# Fitting a helical minibinder to a four-helix bundle

The site on this four-helix bundle protein from Candidatus Uhrbacteria poses a problem of mixed chemistry. Leucines, valines and aromatic rings lie among acidic and basic side chains, so a binder has to cover nonpolar surface without burying a charge that has no partner. The starting design is a 63-residue minibinder that lays two helices against it.

Target sequence: MVNYQQPYCSSLVWQKADKFLLEVYQLTASFPKEELYGVTSQFRRAALSVVLNVVEGKARGSQKEFLRFLFIARASLSECAYLLEFSFKVGYINQEAYNKLEFSRRNTSYFLQQAINGITNPKELPNKL

Starting binder: DDRDDLIRFVKRALKRFRRIIKRLEEKQEENGDDDDDDIEFFIELARRYIRLLSRELRRLEAS

Predicted starting complex, target first:
Amino acid sequence: MVNYQQPYCSSLVWQKADKFLLEVYQLTASFPKEELYGVTSQFRRAALSVVLNVVEGKARGSQKEFLRFLFIARASLSECAYLLEFSFKVGYINQEAYNKLEFSRRNTSYFLQQAINGITNPKELPNKL
Amino acid sequence: DDRDDLIRFVKRALKRFRRIIKRLEEKQEENGDDDDDDIEFFIELARRYIRLLSRELRRLEAS
């Protein structure tokens, strides 16, 4: 049976960030070797920062701290948007790879924003059905 | 230089994940409530990233 609700929107941001990070590693594995310490490392670091800050924020245990770390993660995800677009414009990835990664990034961004909203709107608890 | 910056970033990320695990284990020992399922998940996630980053660090230092 399929659940009619997504009870874990604010609690699933790390799953989406983790999936995106894996996809960034896979994508950048094919980048030119001269980018190893350039775009490749910058992109991987930005994607890792999303996951790291989400997990650290959750580990701190207060909603105020979680919100602070979620804002940092959001900034890192915006950096990923730039690096993904740059990688496409310089020809390191094709349109299909760009579309796949941008969809994953936007999906992560959606759940990140839902986690933020869950803290700034404390009555919003869809996973409390 | 850029390699050294990346090595420093990876070392800092490893340190942060290790501290995250320690904090989460302390919460677990303090008799968690309904949120403890998330704690175990986050500990395993952090351990996986430590393994990934440790492997990356070895690769970087071997270059």

All structures and effects on binding here are computational judgments from a model of the interface, not measurements. Replacements are always in the binder, and each step starts from the running best.

## Step 1

F17->M + Y49->L ranks about level with the start, which remains the running best. On helix 1, methionine keeps target L52 and trades target L48 for V55. On helix 2, leucine retains target V51 but gives up L21 and the hydrogen bond to D18, suggesting that this bond is dispensable.

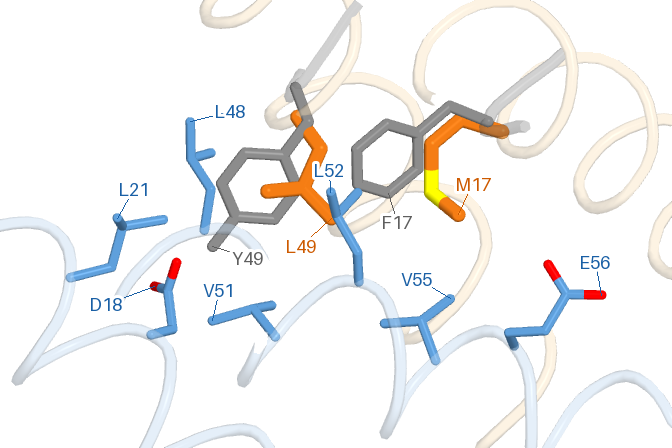
Y49->L and F17->M, with old side chains gray, new ones orange and target residues, including D18, V51 and L52, blue. In every panel, a dashed line is a polar contact in that particular model; only those that persist from model to model count as bonds in the text.

## Step 2

L52->K leaves the ranking essentially unchanged and is not kept. Lysine on helix 2 rests against target Y25 as leucine does, probably through its hydrocarbon stem. The salt bridge from binder E56 to target R44 disappears at no evident cost.

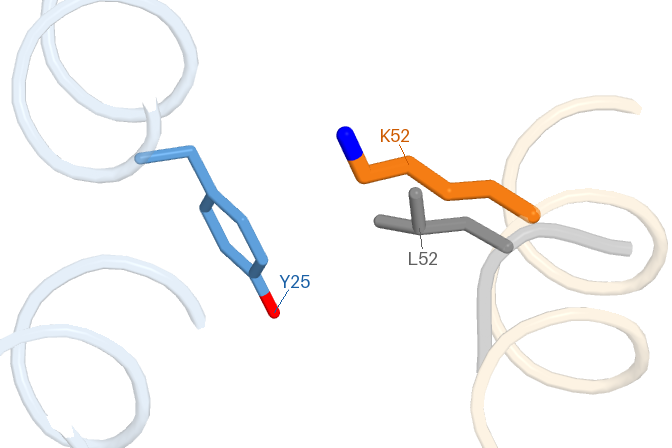
L52->K beside target Y25.

## Step 3

R3->G + L53->P scores far below the running best and is dropped. The original residues touch target Y37 and L48 respectively, but the variant cannot be placed reliably. Glycine and proline both destabilize helices, so either may undermine the fold.

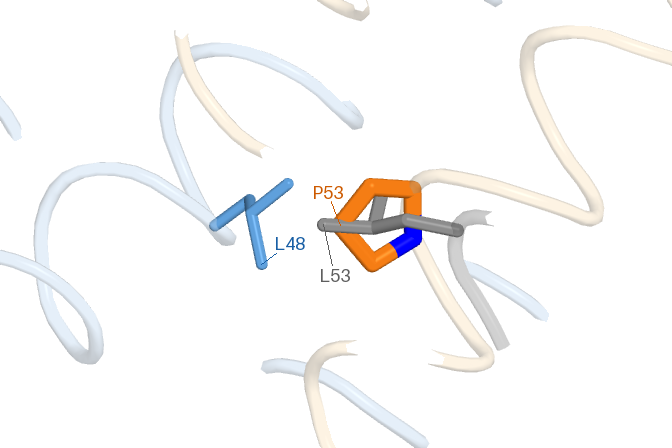
L53->P beside target L48.

## Step 4

L45->D is a much poorer predicted binder and is discarded. This helix 2 position still touches target W14, but now brings a carboxylate close to target D18. Repulsion and the cost of stripping water from a charge are the likely penalties.

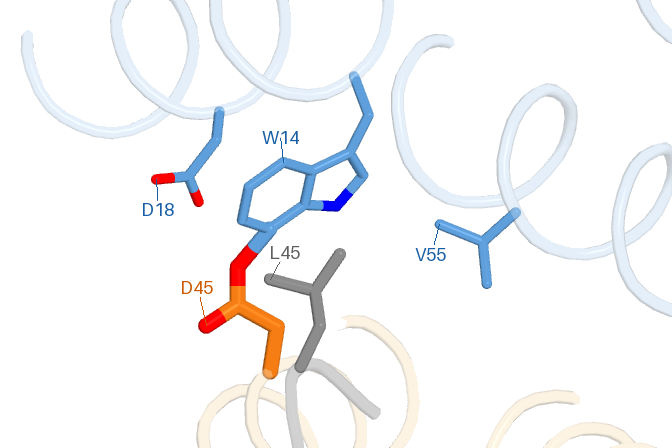
L45->D with target W14, D18 and V55.

## Step 5

R48->E + Y49->I + E56->D ranks far worse and is set aside. In the running best, binder R48 and Y49 engage target D18, and binder E56 pairs with target R44. The variant yields no dependable complex. An acid facing D18 is a plausible cause, though it is not tested alone.

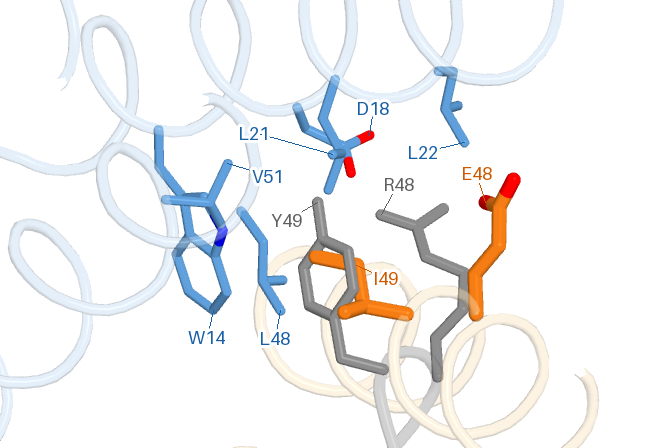
Y49->I and R48->E near target D18, L21 and V51.

## Step 6

L6->E + K27->R + R48->F scores about the same, so the start stays in place. Glutamate turns packing against target S41 and R45 into a hydrogen bond and a salt bridge, while arginine moves a backbone hydrogen bond from target A59 to K58. Phenylalanine forfeits the salt bridge to target D18. Gains and losses may cancel.

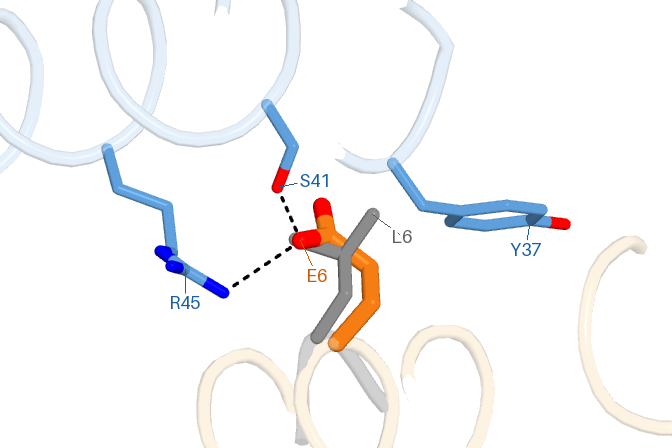
L6->E with target Y37, S41 and R45.

## Step 7

F9->W is predicted to bind more tightly and becomes the running best. Either ring on helix 1 lies against target R45 and L48. With the partners unchanged, the gain may come from the larger indole covering more of the arginine and leucine.

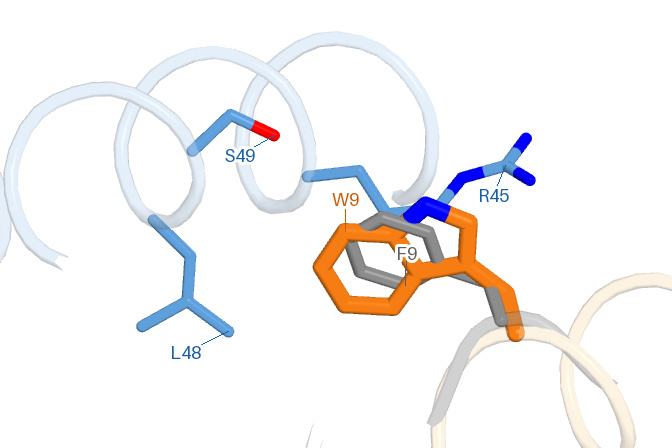
F9->W with target R45, L48 and S49.

## Step 8

D2->N + F17->L + R23->L, all on helix 1, ranks alongside the running best and is not kept. Positions 2 and 17 retain target Y37 and L52. Leucine at 23 removes a positive charge near target R60 but also loses most of the packing there, perhaps an even trade.

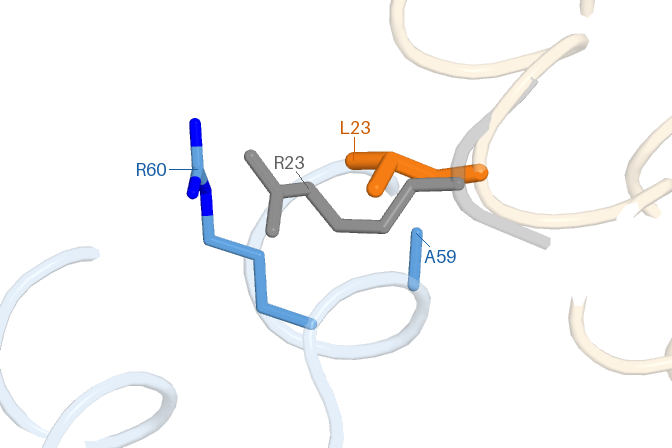
R23->L near target A59 and R60.

## Step 9

R3->F + F41->I ranks worse and is dropped. The new residues still meet target Y37 and W14 respectively, although binder L6 slips away from Y37. These contacts do not show which replacement is responsible.

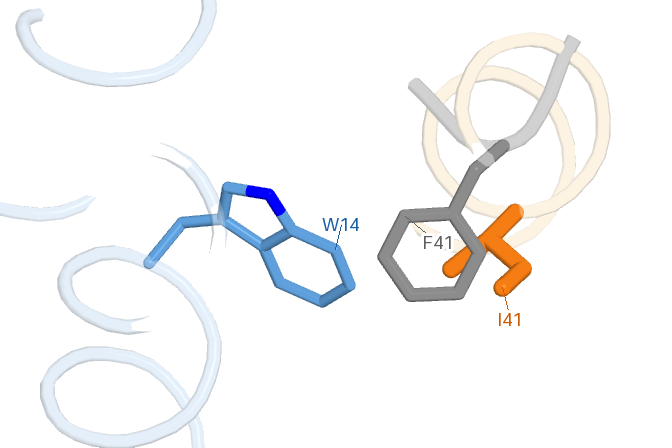
F41->I beside target W14.

## Step 10

D2->Q + L45->Q + R48->Y makes no appreciable difference to predicted binding and is not carried forward. The glutamines preserve contact with target Y37 and W14, while tyrosine loses the salt bridge and only grazes target D18 and L22. Compared with step 4, this suggests that position 45 tolerates polarity better than negative charge.

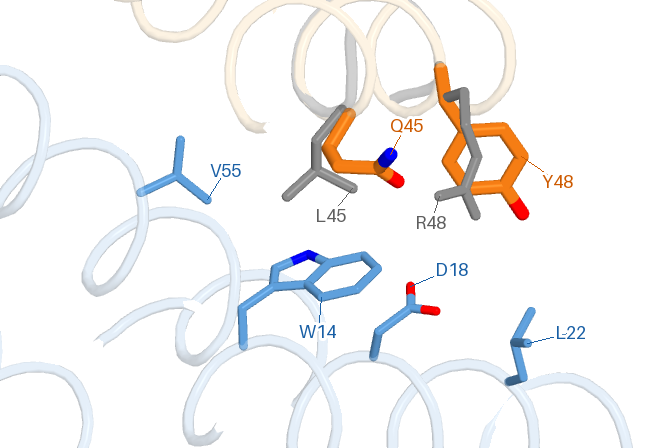
L45->Q and R48->Y with target W14, D18 and L22.

## Step 11

I20->V + K27->N + L45->D is predicted to bind far more weakly and is discarded. Valine keeps target V55 and E56, and asparagine bonds to the backbone of target A59. Aspartate nearly loses target W14 and, given its effect alone in step 4, is the leading suspect.

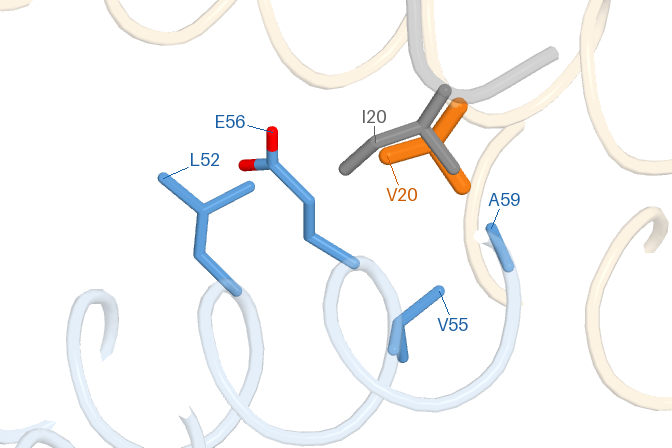
I20->V among target L52, V55, E56 and A59.

## Step 12

R16->F + I20->R scores far below the running best and is dropped. No trustworthy binding mode emerges. Phenylalanine cannot reproduce the polar bonds from binder R16 to target N53 and E56, and arginine at 20 puts a long, charged chain where isoleucine meets target V55. Either could be disruptive.

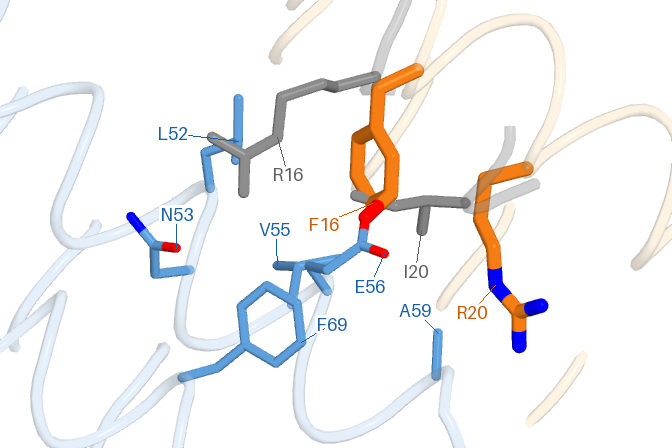
R16->F and I20->R near target N53, V55 and E56.

## Step 13

W9->G + F42->W is a poorer predicted binder and is not kept. Glycine abandons target R45 and L48, while tryptophan on helix 2 adds target S10 to the existing W14, V55 and K58 contacts. A penalty for losing the ring at 9 would fit step 7, but extra bulk at 42 may contribute.

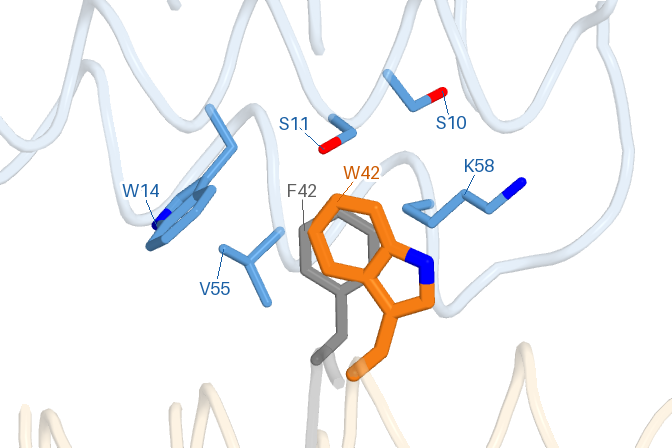
F42->W with target S10, W14, V55 and K58.

## Step 14

L24->F + D38->E scores above the running best and takes its place. Both replacements converge on target K58. From helix 1, phenylalanine covers it as well as target A59. From helix 2, the longer glutamate forms a salt bridge where aspartate hardly reaches. Either or both may supply the gain.

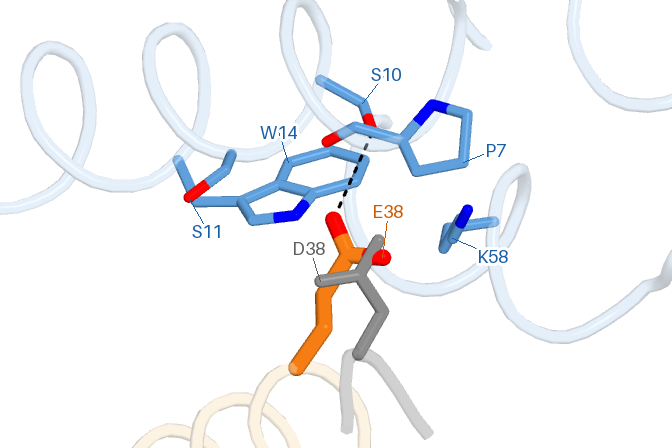
D38->E with target S10, S11, W14 and K58.

## Step 15

L6->E + I20->K + K27->T ranks far worse and is set aside. Its position on the target is too uncertain to read contacts from. L6->E is tolerated in step 6, so suspicion falls more on lysine near target V55, echoing step 12. Threonine might also lose the backbone bond to target A59.

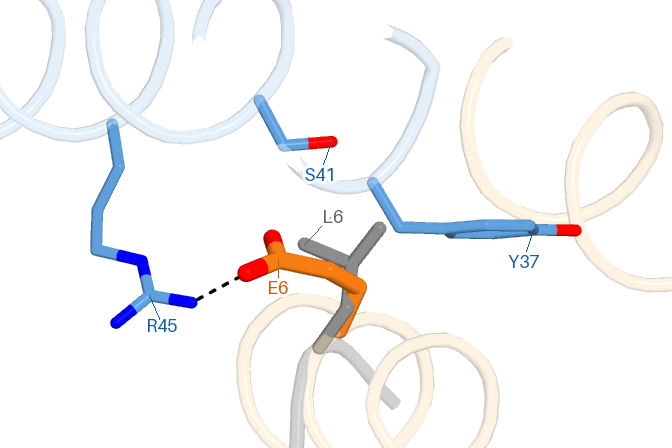
L6->E near target Y37, S41 and R45.

## Step 16

With R16->N, the design is predicted to bind much more weakly, so arginine stays. Asparagine still touches target L52 but loses the hydrogen bond to target N53 and the salt bridge to target E56. Binder R23 picks up that acid without rescuing the design, which suggests that arginine's reach and charge matter specifically at 16.

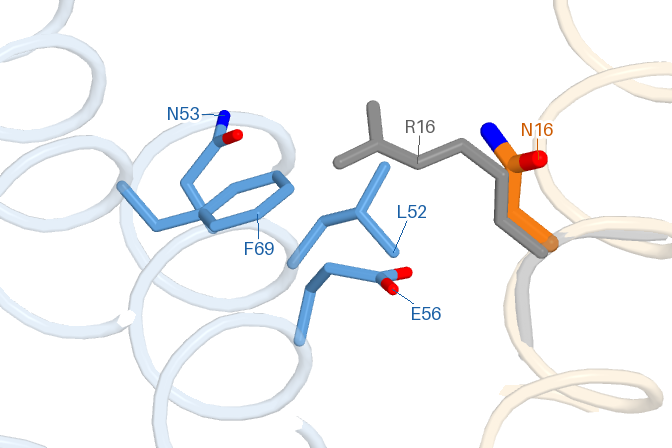
R16->N with target L52, N53 and E56.

## Step 17

F24->H scores below the running best and is dropped. Histidine retains target A59 but not K58. The smaller, more polar ring is probably a poorer cover for the lysine's hydrocarbon stem.

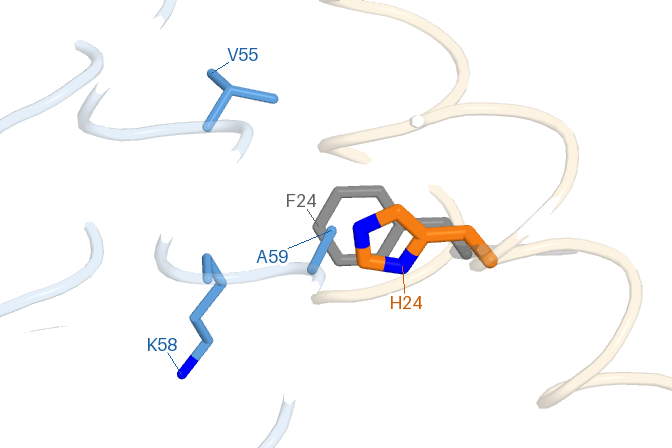
F24->H with target V55, K58 and A59.

## Step 18

I20->A + F42->L is a better predicted binder and becomes the running best. Alanine only brushes target V55 and E56, and leucine keeps target W14 and K58 while releasing V55. Binder F24 now reaches that valine, and binder E38 meets target W14. The smaller side chains may let their neighbours settle closer.

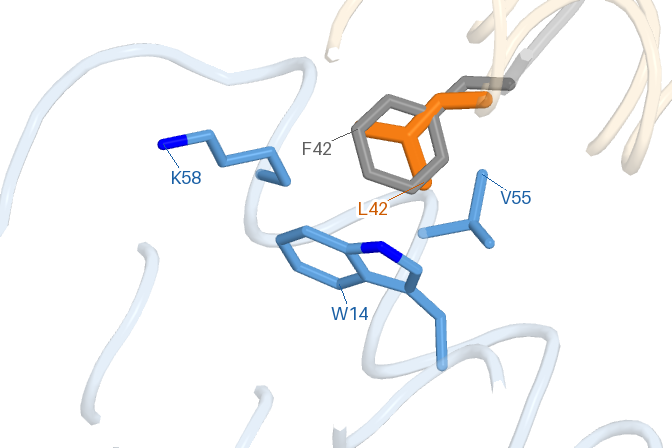
F42->L with target W14, V55 and K58.

## Step 19

K27->M + F41->G + Y49->L ranks better and is carried forward. Methionine exchanges hydrogen bonds to the target backbone for packing on A59. Glycine leaves target Y4 and Q15 and scarcely meets W14. Leucine gives up target D18 but holds L21 and V51. Elsewhere, binder L6, F17 and E38 gain target S41, V55 and S11 respectively. Improved seating is possible, but no single replacement can be credited.

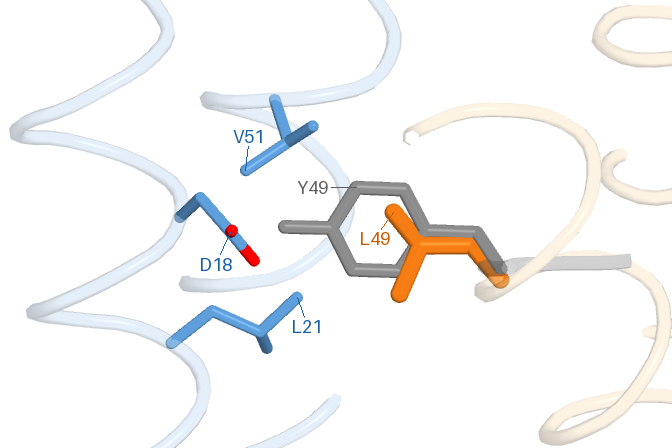
Y49->L with target D18, L21 and V51.

## The resulting design

The step 19 design is the overall best. It ranks far better than the start, has a confidently predicted interface, and carries F9->W + I20->A + L24->F + K27->M + D38->E + F41->G + F42->L + Y49->L.

Final binder: DDRDDLIRWVKRALKRFRRAIKRFEEMQEENGDDDDDEIEGLIELARRLIRLLSRELRRLEAS

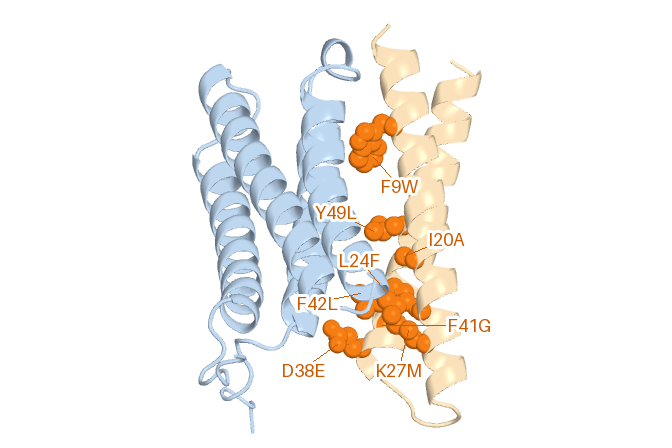
The whole final complex, with the target pale blue, the binder pale orange and side chains that differ from the start as orange spheres.

## What this target wants

On binder helix 1, the predictions favor tryptophan at 9 against target R45 and L48, arginine at 16 bonded to target N53 and E56, and phenylalanine at 24 over target V55, K58 and A59. Each preference is supported by a single replacement.

On helix 2, they favor glutamate at 38 reaching target K58, and leucines at 42, 45 and 49 along target W14, L21 and V51. Small residues at binder positions 20 and 41 fit this arrangement, so more bulk is not always better. Most of this evidence comes from combined replacements and is less certain.

The predictions argue most directly against an acid at binder 45 near target D18, and against losing binder R16. Long positive side chains at 20 and proline within helix 2 also look risky, though they appear only alongside other changes.